One face of the target is a helix flanked by loops, where acidic and basic side chains sit beside a short run of tyrosines, and this is the surface the binder covers. The target is an HNH endonuclease signature motif containing protein from Bacillaceae, and the sequence used may be one domain of it. The binder is a nanobody, a single antibody domain that reaches its target mainly through three loops, CDR1, CDR2 and CDR3.

The target sequence is: MKFYQLKRKKKKHKISEVERDRCKSYFYYGCAYCGLSEIDHFKVNNQKLHLDHVDPSGANDLSNNVPACKSCNSSKGTNSLYSWYLNKSFYRLERYDLLLKWLNEDYKIALE

The starting nanobody is: EVQLVESGGGLVQAGGSLRLSCVASGIKYESFFGAWYRQPPGNERDWVATIQFFRTGYADSVKGRFTVSRDNAKNTLYLQMNSLEPEDTATYYCWDNLNEIWGQGTLVTVSS

Residues are numbered sequentially along each chain, not by an antibody scheme. Structures and outcomes alike are computed, not measured, and the predicted effects on binding may be mistaken.

In the starting model, CDR2 does most of the work. Binder F53 lies against target R22 and I109, while F54 covers a wider patch including S25, Y26 and I109. Binder R55 hydrogen-bonds through its side chain to the backbone of target Y26, and Q52 touches S25 and Y29. From CDR3, L98 meets E17 and V18, and E100 forms a salt bridge with K48. Each variant below is compared with the parent, the best design so far.

The first variant carries F53T, in CDR2. Basically, F53T pushes predicted binding downward, and by a wide margin, so the parent stays. The phenylalanine rests on target R22 and I109; with threonine, the model finds no placement it can trust. A likely reason is that the small, polar threonine offers much less greasy surface to I109.

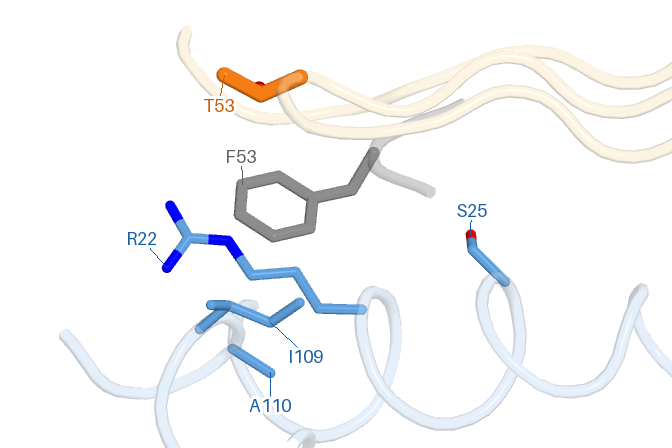
Close-up of F53T, old side chain gray and new one orange, with target residues R22, S25, I109 and A110 in blue. These views use one predicted model apiece and draw its polar contacts as dashes; only those that persist from model to model count as bonds in the text.

Next comes G57R, near the end of CDR2. For the G57R variant, binding to the target probably deteriorates, with a large predicted drop, and the parent is kept. Glycine 57 has no steady contact to lose, yet the variant has no reliable pose. The contacts do not explain this result.

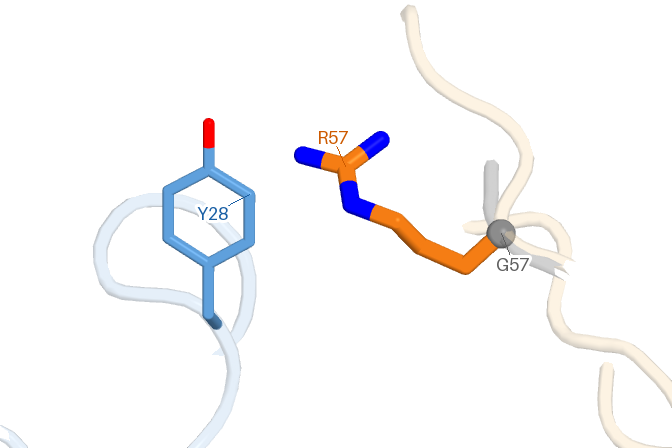
Close-up of G57R, the variant laid onto the parent's pose, with target residue Y28.

F33R places a positive charge in CDR1. It seems that the F33R variant binds the target far less strongly than the parent, as modelled, and it is set aside. F33 only grazes target D21, and the arginine variant settles into no dependable pose. Opposite charges might have been expected to help near D21, so the contacts leave the loss unexplained.

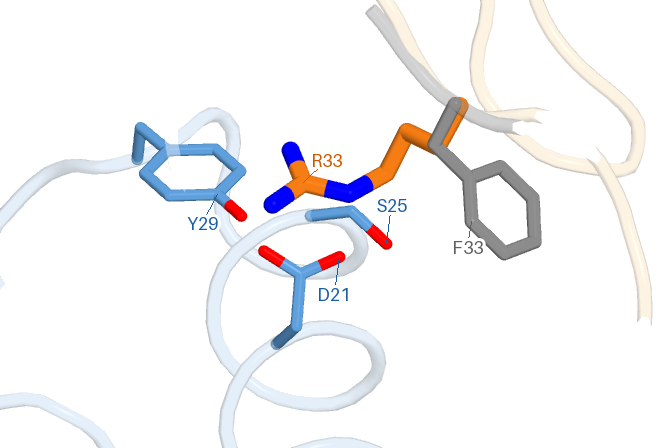
Close-up of F33R, the variant laid onto the parent's pose, with target residues D21, S25 and Y29.

R55M returns to CDR2. Basically, this substitution pushes predicted binding sharply downward, and the parent is unchanged. The arginine side chain hydrogen-bonds to the backbone of target Y26 and lies against Y28; the methionine variant has no trustworthy pose. Methionine's side chain cannot donate a hydrogen bond as arginine's does, which probably contributes.

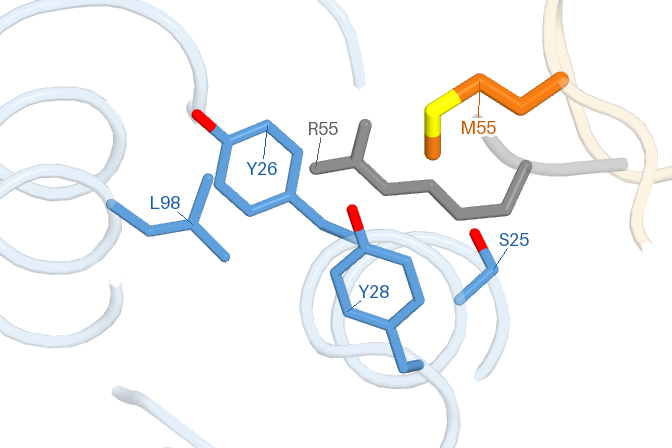
Close-up of R55M, the variant laid onto the parent's pose, with target residues S25, Y26, Y28 and L98.

F53E tests position 53 again, now with an acid. For the F53E variant, binding probably deteriorates, again by a large predicted margin, and the parent remains. The contacts with target R22 and I109 are no longer reliably modelled. Glutamate could in principle attract R22, but its charge is a poor substitute for an aromatic ring against I109, which may be why it fares no better than threonine.

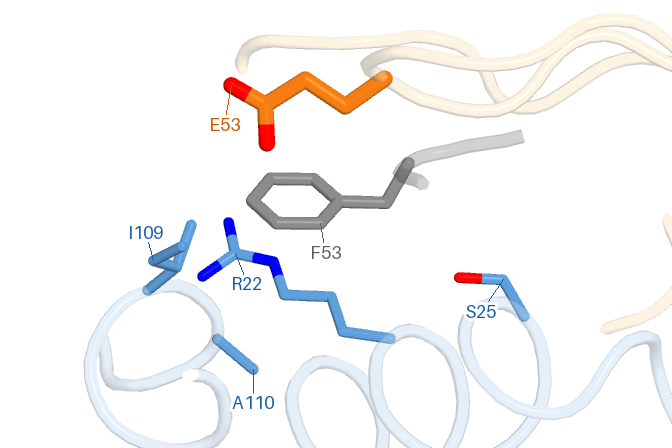
Close-up of F53E, the variant laid onto the parent's pose, with target residues R22, S25, I109 and A110.

Q52R exchanges a neutral CDR2 side chain for a charged one. It seems that the Q52R variant binds the target much less strongly than the parent, by prediction, and it is not carried forward. Glutamine 52 touches target S25 and Y29, and with arginine no confident placement emerges. The longer, charged side chain may simply fit this spot badly.

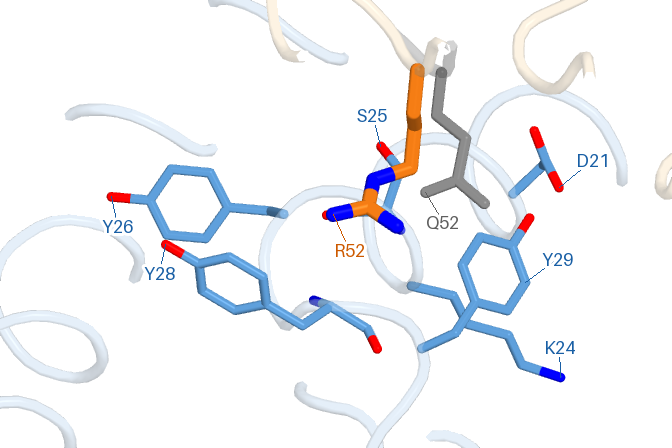
Close-up of Q52R, the variant laid onto the parent's pose, with target residues D21, K24, S25, Y26, Y28 and Y29.

The next variant combines Q52Y, F54I and R55V in CDR2 with N97L in CDR3. Basically, the combination pushes predicted binding far downward, and the parent stays. No reliable pose preserves the broad contacts of F54 or the hydrogen bond from R55 to the backbone of target Y26. Valine cannot make that bond, a plausible part of the loss, but the four effects cannot be separated.

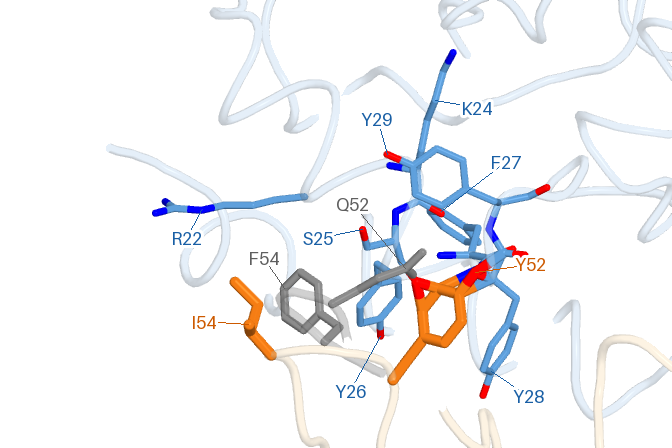
Close-up of F54I and Q52Y, with target residues R22, K24, S25, Y26, F27, Y28 and Y29.

Another four-part variant has Y29D and F32A in CDR1, Q52T in CDR2 and N97G in CDR3. For this variant, binding to the target probably improves, a plain predicted gain, and it becomes the parent. The nanobody shifts on the surface. Binder A32 now hydrogen-bonds through its backbone to target D21 and S25, G97 does the same to Y29, and D29 touches V18. Binder F33, unchanged, now lies against S25, Y28 and Y29. In exchange, T52 only brushes S25, and F53 and F54 give up some contacts. Small residues at 32 and 97 may let the backbone come close, though no single substitution can claim the gain.

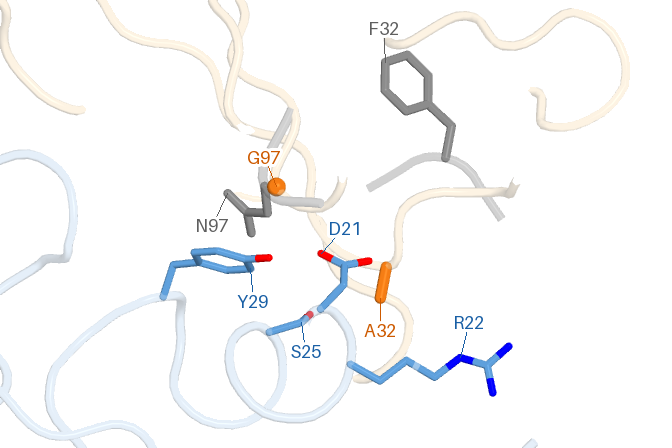
Close-up of F32A and N97G, the old binder laid onto the new pose, with target residues D21, R22, S25 and Y29.

On this new parent, one variant joins F33I in CDR1 to T52Y, F54D and T56W in CDR2. It seems that it binds the target far less strongly than the parent, as predicted, and it is dropped. The parent's F33 lies against S25, Y28 and Y29, and its F54 against S25, Y26 and I109; neither set survives in a confident pose. Swapping F54 for a charged aspartate probably hurts at a greasy contact, but the culprit is not isolated.

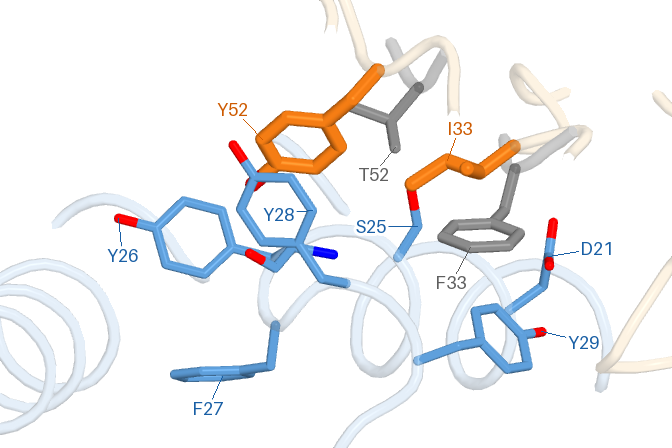
Close-up of F33I and T52Y, the variant laid onto the parent's pose, with target residues D21, S25, Y26, F27, Y28 and Y29.

A32M enlarges the small CDR1 residue. Basically, A32M pushes predicted binding downward, a plain loss, and the parent holds. The pose shifts, and M32 keeps none of alanine's contacts with target D21, R22 and S25, including its backbone hydrogen bonds. Binder T52 and F53 gain hydrogen bonds to S25, but F33 leaves S25 and Y28. Methionine's extra bulk probably keeps the loop from sitting as close.

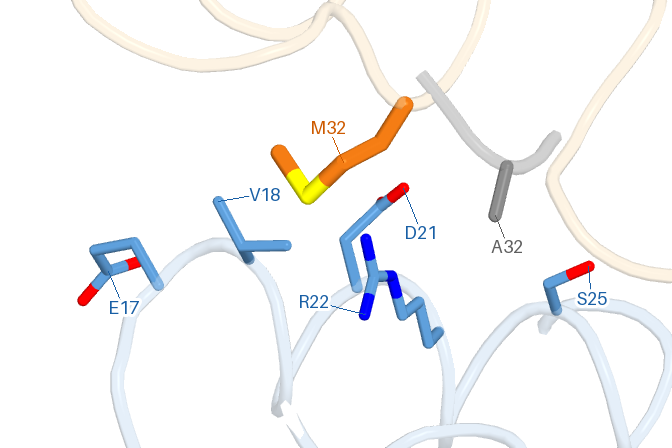
Close-up of A32M, with target residues E17, V18, D21, R22 and S25.

G57R now reappears, on the changed parent. For the G57R variant, binding probably improves this time, plainly so in the prediction, and it becomes the parent. Where glycine has no steady contact, arginine lies along target Y28. Its long side chain can cover an aromatic ring, a likely source of the gain. The same substitution failed on the starting design, so its value seems to depend on the surrounding interface.

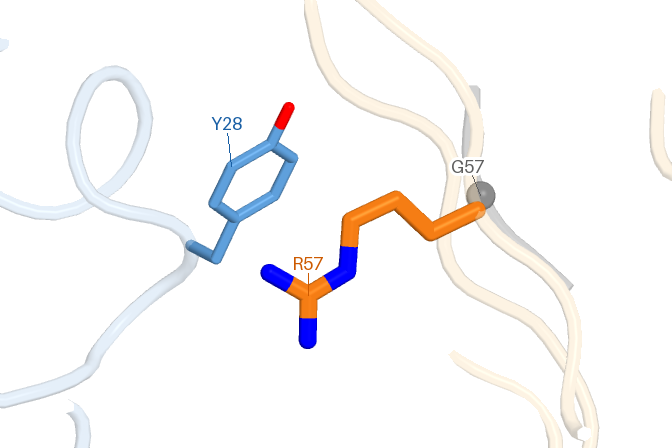
Close-up of G57R, with target residue Y28.

G97F puts a large ring into CDR3. It seems that the G97F variant binds the target far less strongly than the parent, by prediction, and the parent stays. Glycine 97 hydrogen-bonds through its backbone to target Y29, and no dependable pose retains this. The bulky ring probably crowds a spot where glycine has no side chain at all.

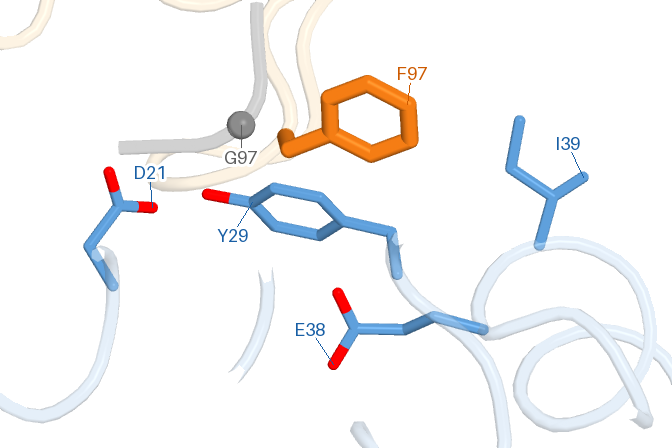
Close-up of G97F, with target residues D21, Y29, E38 and I39.

Four substitutions come together next: S31A in CDR1, F54Y in CDR2, and L98F and E100A in CDR3. Basically, they push predicted binding far downward, and the parent is retained. In the parent, L98 touches target E17 and D21 and hydrogen-bonds to D21 through its backbone, while E100 pairs with K48. Without a confident pose, none of this can be counted on. Alanine cannot replace the salt bridge, a plausible contributor among four.

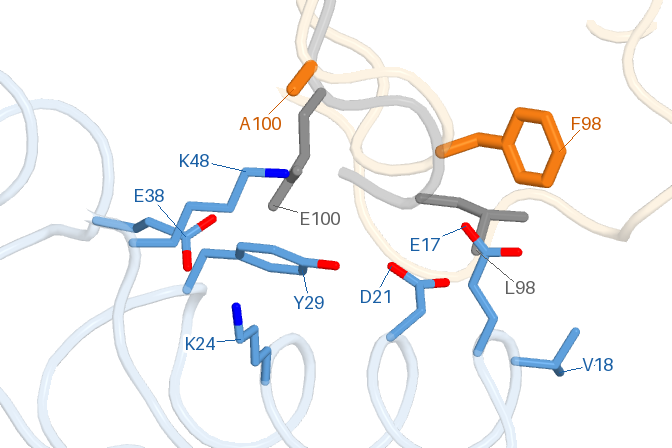
Close-up of L98F and E100A, the variant laid onto the parent's pose, with target residues E17, V18, D21, K24, Y29, E38 and K48.

F54L trims a CDR2 ring to a smaller greasy side chain. For the F54L variant, binding to the target probably improves, a plain predicted gain, and it becomes the parent. Leucine keeps only the contact with target Y26, giving up S25 and I109. Its neighbors take over: F53 now reaches both of those, and T52 touches Y28. The smaller side chain may leave them room to do so.

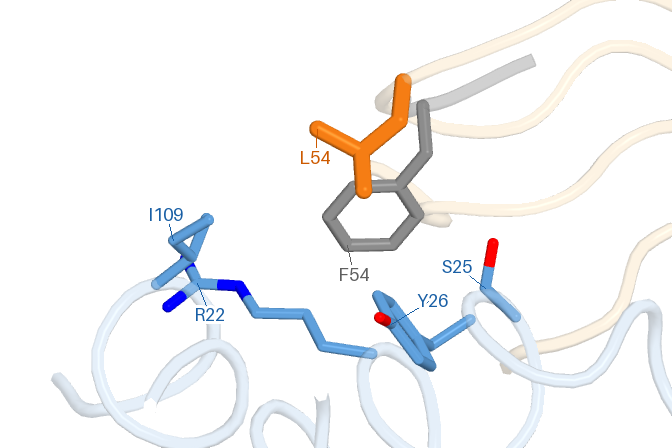
Close-up of F54L, with target residues R22, S25, Y26 and I109.

E100Y removes an acid from CDR3. It seems that the E100Y variant binds the target less strongly than the parent, a plain predicted loss, and it is not kept. Glutamate 100 forms salt bridges with target K24 and K48, despite the like charge of nearby E38. Tyrosine instead lies against E38, F42 and K48. Those contacts probably do not repay the lost charge pairing.

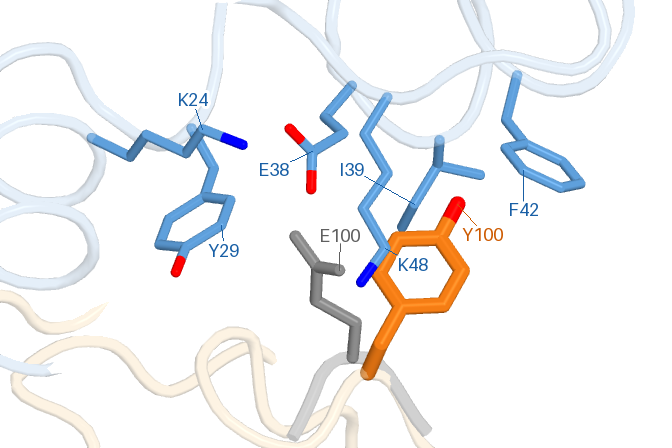
Close-up of E100Y, with target residues K24, Y29, E38, I39, F42 and K48.

T52R brings arginine back to position 52 in CDR2. Basically, T52R pushes predicted binding steeply downward, and the parent stays. Threonine touches target S25 and Y28; the arginine variant has no reliable pose. As with Q52R, a long, charged side chain seems ill suited here.

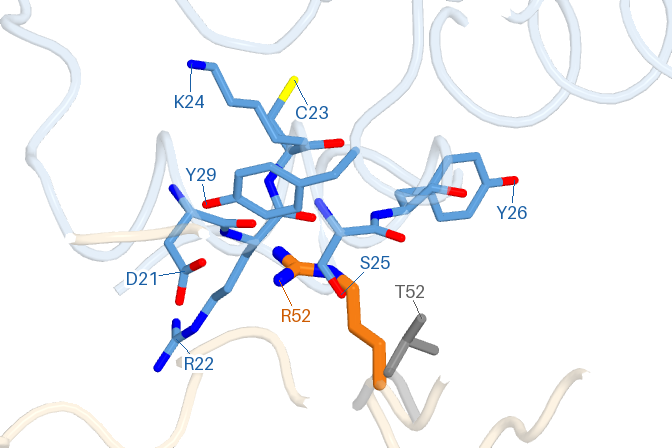
Close-up of T52R, the variant laid onto the parent's pose, with target residues D21, R22, C23, K24, S25, Y26 and Y29.

One more variant unites A32S and F33K in CDR1, R57K in CDR2 and G97R in CDR3. For this variant, binding probably deteriorates, by a large predicted margin, and the parent is kept. R97 does gain salt bridges with target D21 and E38, though it sits near the like-charged K24. Against that, the pose shifts: K33 keeps only Y29, K57 loses Y28, and the backbone hydrogen bonds from positions 32 and 97 disappear. New charge pairs probably do not make up for so many lost contacts, though the four effects remain entangled.

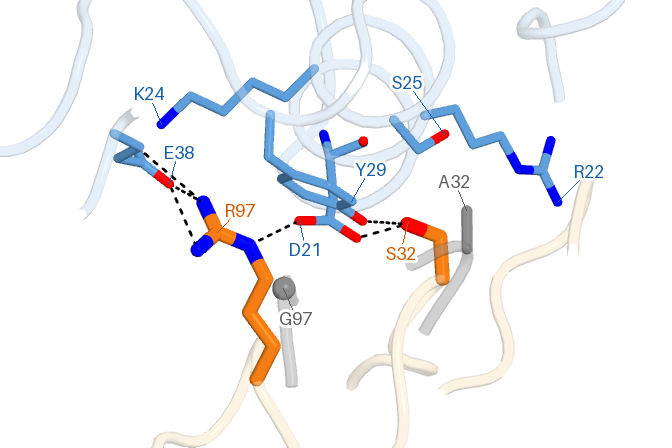
Close-up of A32S and G97R, with target residues D21, R22, K24, S25, Y29 and E38.

The best design overall is therefore the F54L variant, which also carries Y29D, F32A, Q52T, G57R and N97G. It is predicted to bind far better than the starting nanobody, with a confidently modelled interface.

The final sequence is: EVQLVESGGGLVQAGGSLRLSCVASGIKDESAFGAWYRQPPGNERDWVATITFLRTRYADSVKGRFTVSRDNAKNTLYLQMNSLEPEDTATYYCWDGLNEIWGQGTLVTVSS

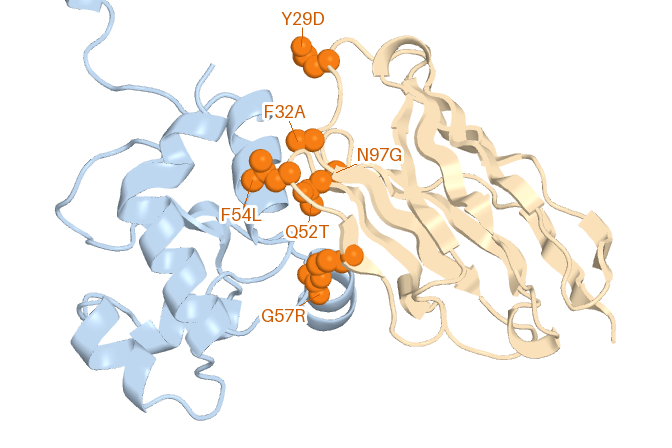
The whole final complex, target pale blue and binder pale orange, with side chains that differ from the start shown as orange spheres.

What this target wants from a binder, as far as the predictions favor anything, is a greasy and aromatic CDR2 framed by close backbone contacts and a few well-placed charges. Position 53 favors phenylalanine against R22, S25, Y26 and I109; threonine and glutamate both fail there. Position 54 favors leucine over phenylalanine, while isoleucine, aspartate and tyrosine appear only in losing combinations. Position 55 needs arginine to hydrogen-bond to the backbone of Y26. Position 52 suits a small, uncharged threonine, and arginine should be avoided there. Arginine at 57 helps against Y28, but only once the rest of the interface is in place.

In CDR1, alanine at 32 is favored over methionine, and F33 is best left as the aromatic partner of S25, Y28 and Y29, although its lone replacement was tried only on the starting design. In CDR3, glycine at 97 keeps the backbone near Y29, and a bulky phenylalanine there is predicted to be costly. Position 100 wants an acid facing K24 and K48. Aspartate at 29 and leucine at 98 belong to the best design, but neither position was tested alone, so their individual worth remains open.